The target was a DUF4258 domain-containing protein from Chitinophaga caeni.

Target sequence: MKIIIMSIVVITCLNSGLYSQSMVQQQRIARKMMDTLGLTREKMKRIYNVNISLQELKYEARRQHTNIDSIQVLFQSIENRRDSLYRIIIADSVLFSTYKRKKVQLVSIE

Starting minibinder sequence: QEEEEEATEEEDDAFDNIMTAAIAARQFAEDIAEEIENGEGGDEEEELLEELEPLLSFTAYLMPLAKALYRRILRRQ

The predicted pose of the binder on its target:
Amino acid sequence: MKIIIMSIVVITCLNSGLYSQSMVQQQRIARKMMDTLGLTREKMKRIYNVNISLQELKYEARRQHTNIDSIQVLFQSIENRRDSLYRIIIADSVLFSTYKRKKVQLVSIE
Amino acid sequence: QEEEEEATEEEDDAFDNIMTAAIAARQFAEDIAEEIENGEGGDEEEELLEELEPLLSFTAYLMPLAKALYRRILRRQ
């Protein structure tokens, strides 16, 4: 257990690296979505703004210092909100479905 | 003290990333299951079922790690 935890922390820390900056990561996600889905630059900027706003909600959820089940529920709510806002921005049901299929790849690839 | 703050920020970012990936995998698995239940899979139902198992395994792998990391974060208090 502890060895696995340290391995995951190390891998994720390397991805978050020296800058450990959530804004840089959110910009990378928005750019990857634009490139993958063929979105306009304006849609990418709107996605980035959503990403930043939702990241702030995740920081707020962690600061509540509730039990893990409560944090999981809050993060689930935030991701549902992300999908609702992205659906509006993308404005194309086929592209939105493509986003949903690739969501794991977008947040977990390193 | 500066090193401590950097390590806690990295642990917080790791937790956020792992939890988000687990949620995304579960959401995709739920979408596949809903597609199958509604009959939208059609002739592709077997392929959809094959995609479902890796997603559930990935979620099951990540969620305990997120929980363990969160307990470490709480102990900093």
């Amino acid at each position: 257990m502890k060895i696995i935890i340290m391995s995951i922390v190390v891998i994720t820390c390397l991805n978050s690296g020296l800058y450990s900056q959530s804004m840089v990561q959110q910009q990378r996600i928005a750019r990857k979505m634009m490139d993958t889905l063929g979105l306009t630059r304006e849609k990418m900027k709107r996605i980035y703004n959503v990403n930043i706003s939702l990241q702030e909600l995740k920081y707020e959820a962690r600061r509540q210092h509730t039990n893990i089940d409560s944090i999981q529920v809050l993060f689930q709510s935030i991701e549902n909100r992300r999908d609702s806002l992205y659906r509006i921005i993308i404005a194309d049901s086929v592209l939105f479905s493509t986003y949903k299929r690739k969501k794991v790849q977008l947040v977990s690839i390193e | 003290q500066e090193e401590e703050e950097e390590a806690t920020e990295e642990e917080d970012d790791a937790f956020d990333n792992i939890m988000t990936a687990a949620i995304a995998a579960r959401q995709f698995a739920e979408d596949i299951a809903e597609e199958i239940e509604n009959g939208e899979g059609g002739d592709e139902e077997e392929e959809l079922l094959e995609e479902l198992e890796p997603l559930l395994s990935f979620t099951a792998y990540l969620m305990p790690l997120a929980k363990a990391l969160y307990r470490r974060i709480l102990r900093r208090q």

All structures and binding effects described here came from computation rather than measurement.

In step 1, Thr20Asp was introduced into the starting binder, the first parent, and predicted binding declined sharply. Thr20, on binder helix 1, had hydrogen-bonded to target Lys58 and packed against Glu79 and Val107. The variant could not be placed reliably on the target. Aspartate lacks the threonine methyl group and would put a negative charge beside target Glu79, either of which may have been costly.

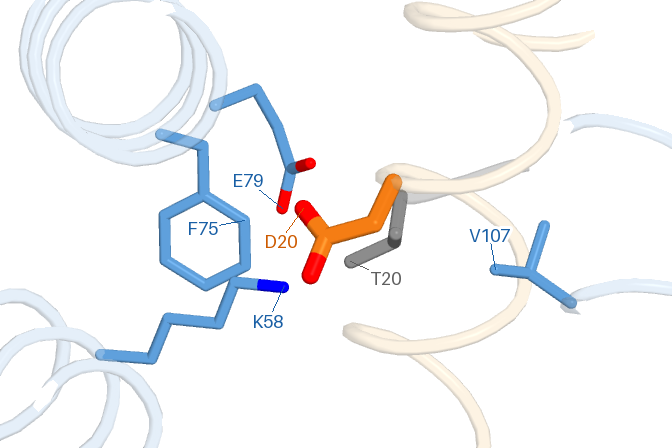
Thr20Asp overlaid on the parent pose near target Lys58, Glu79 and Val107, with the old side chain gray, the new one orange and target residues blue. Throughout, dashed lines are the polar contacts of just the one model drawn; the text goes by what most predictions agree on, which may be fewer bonds.

In step 2, the verdict on Thr20Asp/Leu74Phe was greatly reduced predicted binding. Leu74, on binder helix 2, had only grazed target Thr66. Again no dependable pose emerged, so a larger hydrophobic group there did not rescue a binder carrying Asp20.

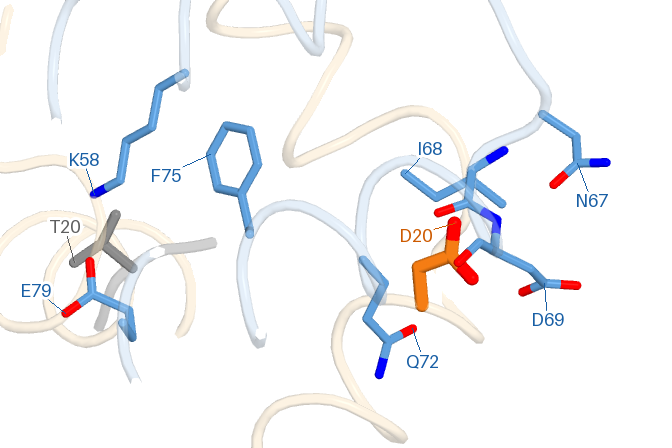
Thr20Asp in the double variant, overlaid on the parent pose near target Lys58, Phe75 and Glu79.

In step 3, the modelled interface of Ile23Val/Phe28Asp was likely far worse than that of the parent. On helix 1, Ile23 had rested against target Phe75, Gln76 and Glu79, and Phe28 against target Arg101. The variant had no well-defined binding mode. Both substitutions removed nonpolar surface, but this step could not separate their effects.

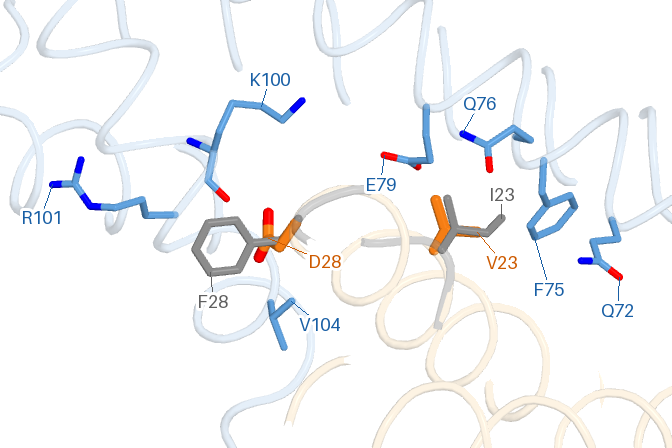
Ile23Val/Phe28Asp overlaid on the parent pose near target Phe75, Gln76, Glu79 and Arg101.

Step 4 introduced Ala14Lys, and the outcome was a large decline in predicted binding. Ala14, on helix 1, had made no persistent contact with the target, and the variant could not be positioned with confidence. The contacts therefore offered no explanation.

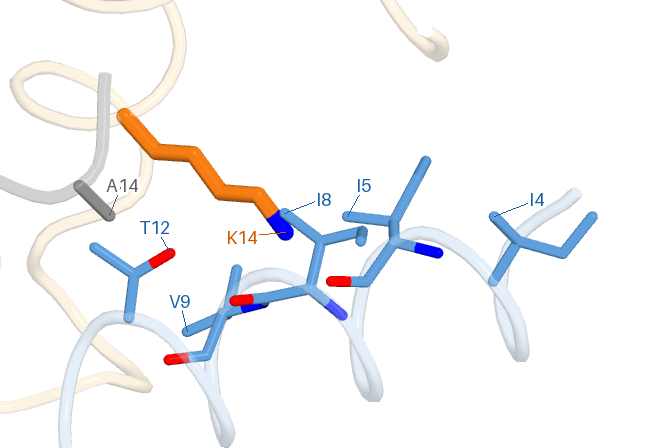
Ala14Lys overlaid on the parent pose near target Ile5, Ile8, Val9 and Thr12.

In step 5, the verdict on Asp13Met/Leu74Gln was greatly improved predicted binding. Asp13, on helix 1, had lacked a stable partner, whereas Met13 lay against target Gln21, Ser22 and Gln25. On helix 2, Gln74 turned a marginal contact with target Thr66 into a hydrogen bond to its backbone. Binder Glu9 also gained hydrogen bonds to the backbone of target Gln21 and Ser22, while binder Gln27 lost its bond to Asn80. The flexible nonpolar methionine and the polar amide may both have contributed. This variant became the parent.

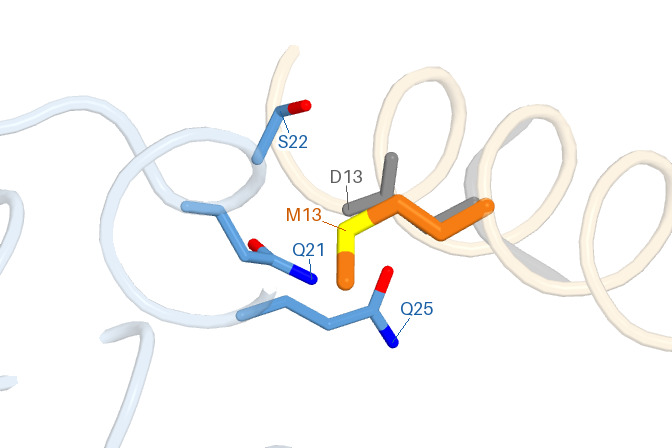
Asp13Met near target Gln21, Ser22 and Gln25, with the earlier binder overlaid on the new pose.

In step 6, the interface of Arg26Gln/Gln74Phe was predicted to be far worse than that of the parent. Arg26, on helix 1, had hydrogen-bonded to target Gln76, but the shorter glutamine found no lasting contact. Phe74, whose ring cannot replace an amide as a donor, lost the bond to target Thr66 and only brushed Arg62. The pose shifted, and binder Glu9 and Tyr70 lost backbone partners on the target. Neither substitution could be blamed alone.

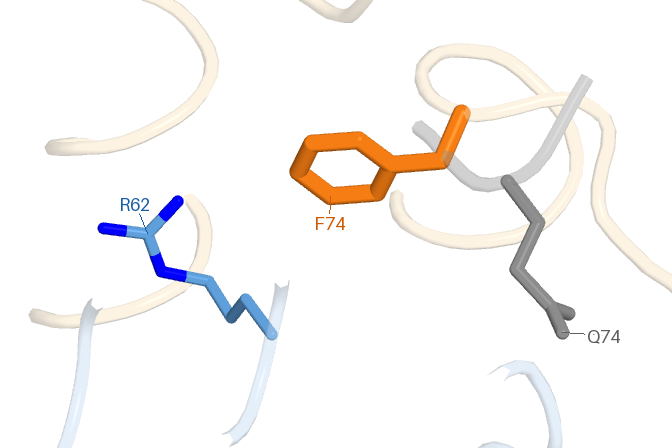
Gln74Phe near target Arg62, with the parent overlaid on the new pose.

In step 7, Asp16Leu was made, and computed binding fell steeply. Asp16, on helix 1, had formed a salt bridge with target Arg62, hydrogen-bonded to Gln55 and packed against Lys58 and Phe75. No reliable complex was obtained with leucine. Its roughly similar shape apparently could not make up for a missing carboxylate between two basic target residues.

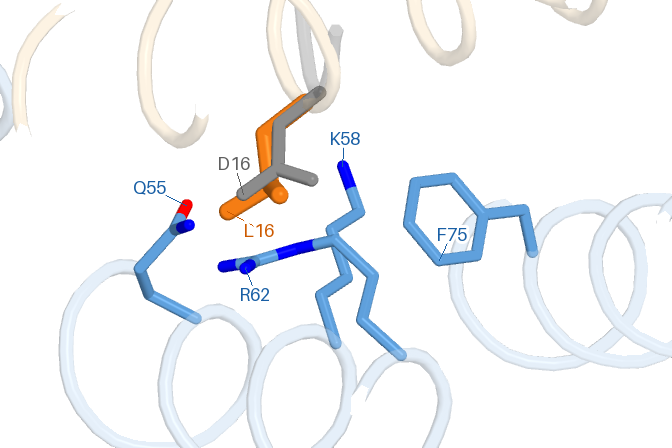
Asp16Leu overlaid on the parent pose near target Gln55, Lys58, Arg62 and Phe75.

In step 8, the verdict on Phe28Arg was improved predicted binding. Arg28 packed against target Arg101, as the phenylalanine had. Elsewhere, binder Gln27 gained hydrogen bonds to target Asn80 and Lys103, and binder Gln77 settled against His65. Binder Thr20 lost its packing with Glu79, and Tyr70 its bond to the His65 backbone. Because two arginines offer no charge complementarity, the benefit may have come indirectly from these rearrangements. The substitution was carried forward, giving the parent Asp13Met/Phe28Arg/Leu74Gln.

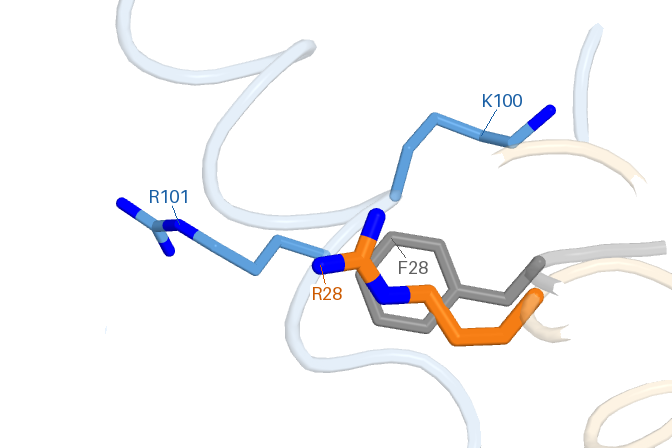
Phe28Arg beside target Lys100 and Arg101.

In step 9, the modelled interface of Glu6Arg/Met19Leu was about equal to that of the parent. Position 6, early in helix 1, made no sustained target contact with either charge. Leu19 covered target Gln72 and Phe75 as methionine had, suggesting that either hydrophobic side chain could serve. Some packing was gained nearby, while binder Gln27 lost its hydrogen bonds. The parent was retained.

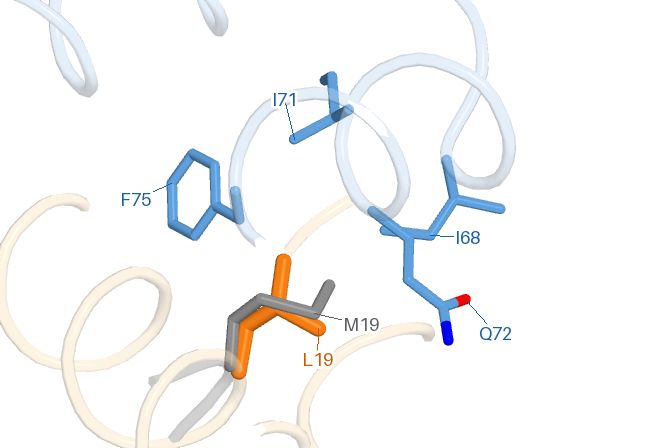
Met19Leu beside target Ile68, Ile71, Gln72 and Phe75.

Step 10 introduced Glu9Asp/Ile73His, and expected binding declined markedly. In the parent, Glu9 on helix 1 had only skimmed target Gln21, and Ile73 on helix 2 had just reached target Arg62. Neither replacement held a contact. Binder Asp16, Lys67 and Gln77 lost packing against target Lys58, Ile68 and His65, respectively, although binder Phe15 and Tyr70 gained contacts. These modest changes did not readily explain so large a decline.

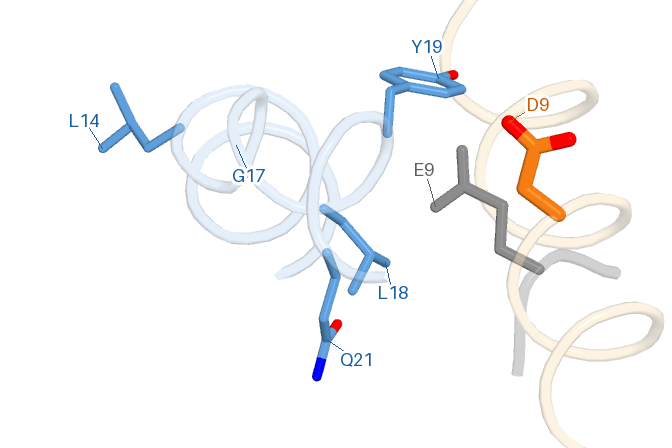
Glu9Asp near target Leu14, Leu18, Tyr19 and Gln21.

In step 11, the verdict on Ala21Val/Ile23Val was essentially unchanged predicted binding. On helix 1, Val21 packed against target Val107 and Ser108, where alanine had scarcely reached Ser108. Val23 kept the isoleucine's contacts with target Phe75, Gln76 and Glu79. Binder Gln27 switched its hydrogen bonding to target Gln76, and Ala24 lost contact with Val104. The tolerance of Val23 pointed to Phe28Asp as the likelier problem in step 3, although Val21 might have compensated here. Neither substitution was kept.

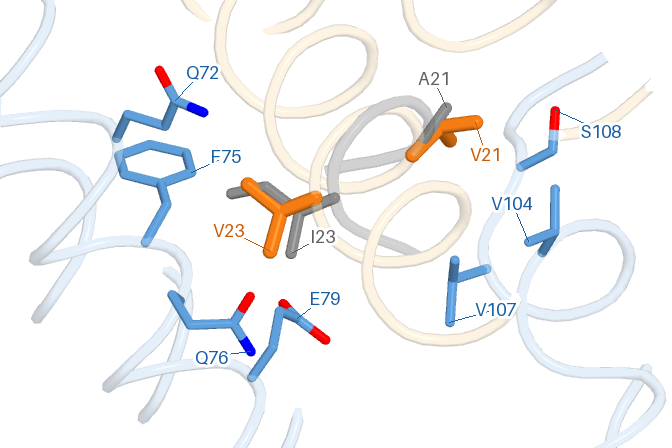
Ala21Val/Ile23Val beside target Phe75, Gln76, Glu79, Val107 and Ser108.

In step 12, the computed interface of Met13Gln/Asp16Asn was likely far worse than that of the parent. Gln13 exchanged the methionine's packing on target Gln21 and Gln25 for contact with Ser22 and a hydrogen bond to Gln25. Asn16 lay against target Tyr59 and Phe75 but offered Arg62 a hydrogen bond in place of the salt bridge. Loss of the charge was a plausible cause, consistent with step 7, though Gln13 may have shared the cost.

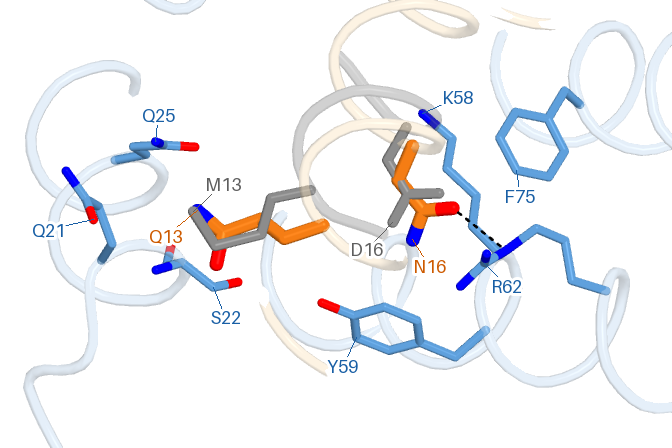
Met13Gln/Asp16Asn beside target Ser22, Gln25, Tyr59, Arg62 and Phe75.

In step 13, the binder received Asp16Tyr/Ala24Ile, and predicted binding declined. Tyr16 spread over target Lys58, Tyr59, Arg62 and Phe75 without a salt bridge. Further along helix 1, Ile24 added target Glu79 and Val107 to the alanine's contacts with Lys103 and Val104. Other contacts were reshuffled, with binder Lys67 gaining a salt bridge to target Asp69 and binder Asp12, Met13 and Phe58 losing packing. The added bulk may have partly offset the missing carboxylate.

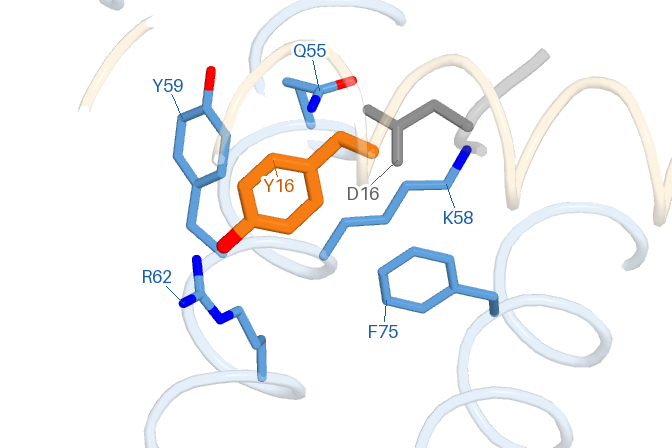
Asp16Tyr beside target Lys58, Tyr59, Arg62 and Phe75.

In step 14, the verdict on Arg26Met was severely reduced predicted binding. Methionine is long and flexible but cannot donate the hydrogen bond that Arg26 had made to target Gln76, and the variant's placement was uncertain. Together with step 6, this suggested a need for the reach and charged, hydrogen-bonding tip of arginine.

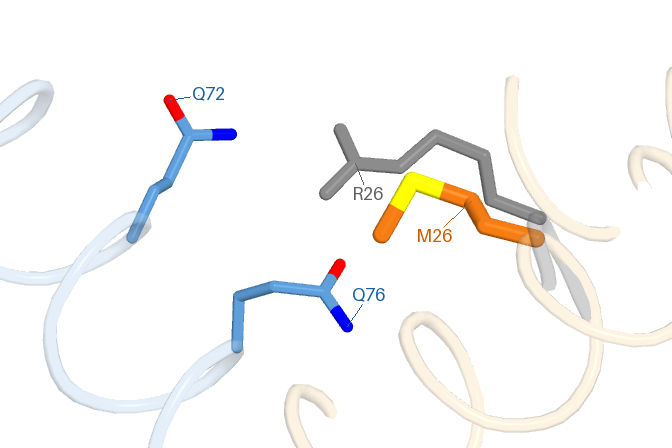
Arg26Met overlaid on the parent pose near target Gln72 and Gln76.

In step 15, the interface of Ala21Gln/Tyr70His was predicted to be roughly equal to that of the parent. Binder Gln21 packed against target Ser108. On helix 2, His70 preserved the tyrosine's hydrogen bond to the target Thr66 backbone and its contact with Ile68, but gave up packing against Thr66, Asn67 and Ile71. A smaller ring that could still donate a hydrogen bond thus seemed adequate, at least alongside Ala21Gln. The parent was unchanged.

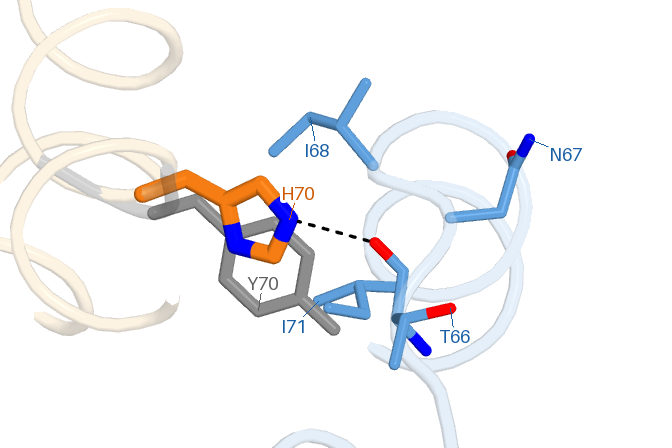
Tyr70His beside target Thr66, Asn67, Ile68 and Ile71.

Step 16 introduced Asp12Gly, and the outcome was a decline in modelled binding. Asp12, one helical turn from Asp16, had packed against target Arg62 and formed its own salt bridge to it. Glycine left only a glancing contact. The lost charge pair probably accounted for the decline, and glycine may also have loosened the helix.

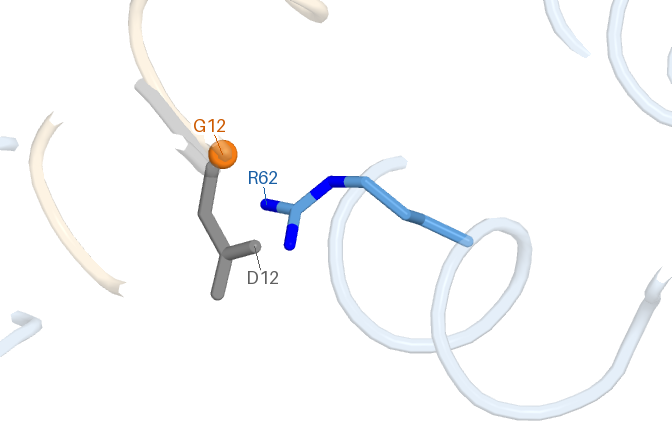
Asp12Gly beside target Arg62.

In step 17, the verdict on Tyr70Phe was strongly reduced predicted binding. Without the hydroxyl, the hydrogen bond to the target Thr66 backbone disappeared. The pose shifted, the ring moved to target Leu57 and Ile78, and binder Gln27 lost its bonds to Asn80 and Lys103. Given the tolerance of histidine, a hydrogen-bond donor at position 70 appeared to hold the binder in register.

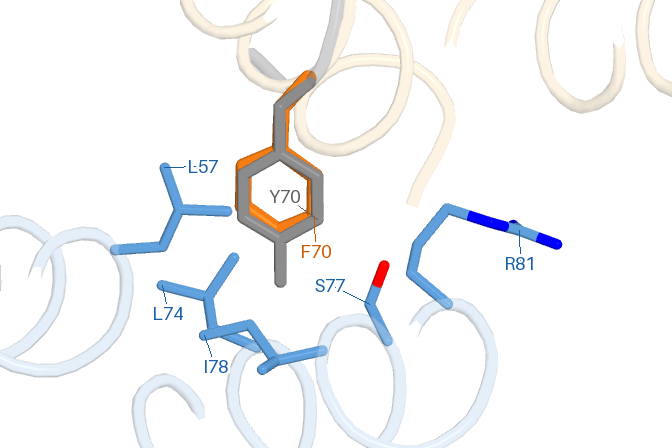
Tyr70Phe near target Leu57 and Ile78, with the parent overlaid on the new pose.

The best design overall was Asp13Met/Phe28Arg/Leu74Gln, obtained in step 8. Its interface was modelled with confidence, and its predicted binding was far better than that of the starting design.

Final sequence: QEEEEEATEEEDMAFDNIMTAAIAARQRAEDIAEEIENGEGGDEEEELLEELEPLLSFTAYLMPLAKALYRRIQRRQ

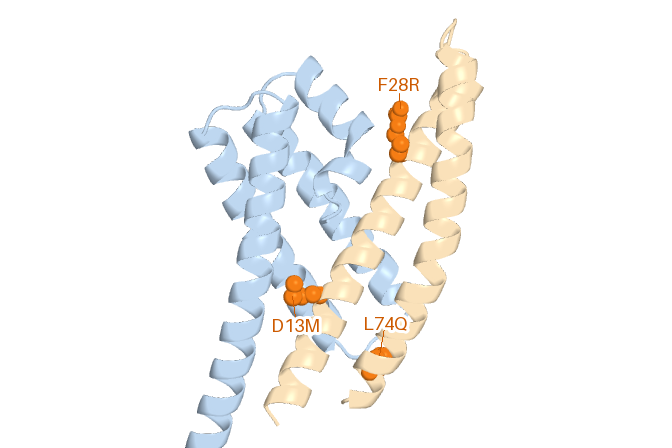
The final complex, with the target pale blue, the binder pale orange and binder Met13, Arg28 and Gln74 as orange spheres.

Taken together, the predictions favored a hydrophobic center flanked by specific polar contacts. On helix 1, binder Phe15, Met19 and Ile23 covered target Phe75, with Leu19 and Val23 tolerated in paired substitutions. Around them, the preferred binder residues were aspartates at 12 and 16 for target Arg62, threonine at 20 for Lys58, arginine at 26 for Gln76, and arginine at 28 beside Arg101. On helix 2, the predictions favored a hydrogen-bonding ring at 70, directed at the target Thr66 backbone. Binder Gln74, bonding to the same backbone, and Met13, resting on target Gln21 and Gln25, were beneficial as a pair.

The predictions argued against removing either charge facing target Arg62, placing aspartate at binder position 20 or probably 28, putting lysine at 14, replacing Arg26 with a neutral side chain, or leaving position 70 without a donor. Extra packing in place of these polar contacts did not restore predicted binding.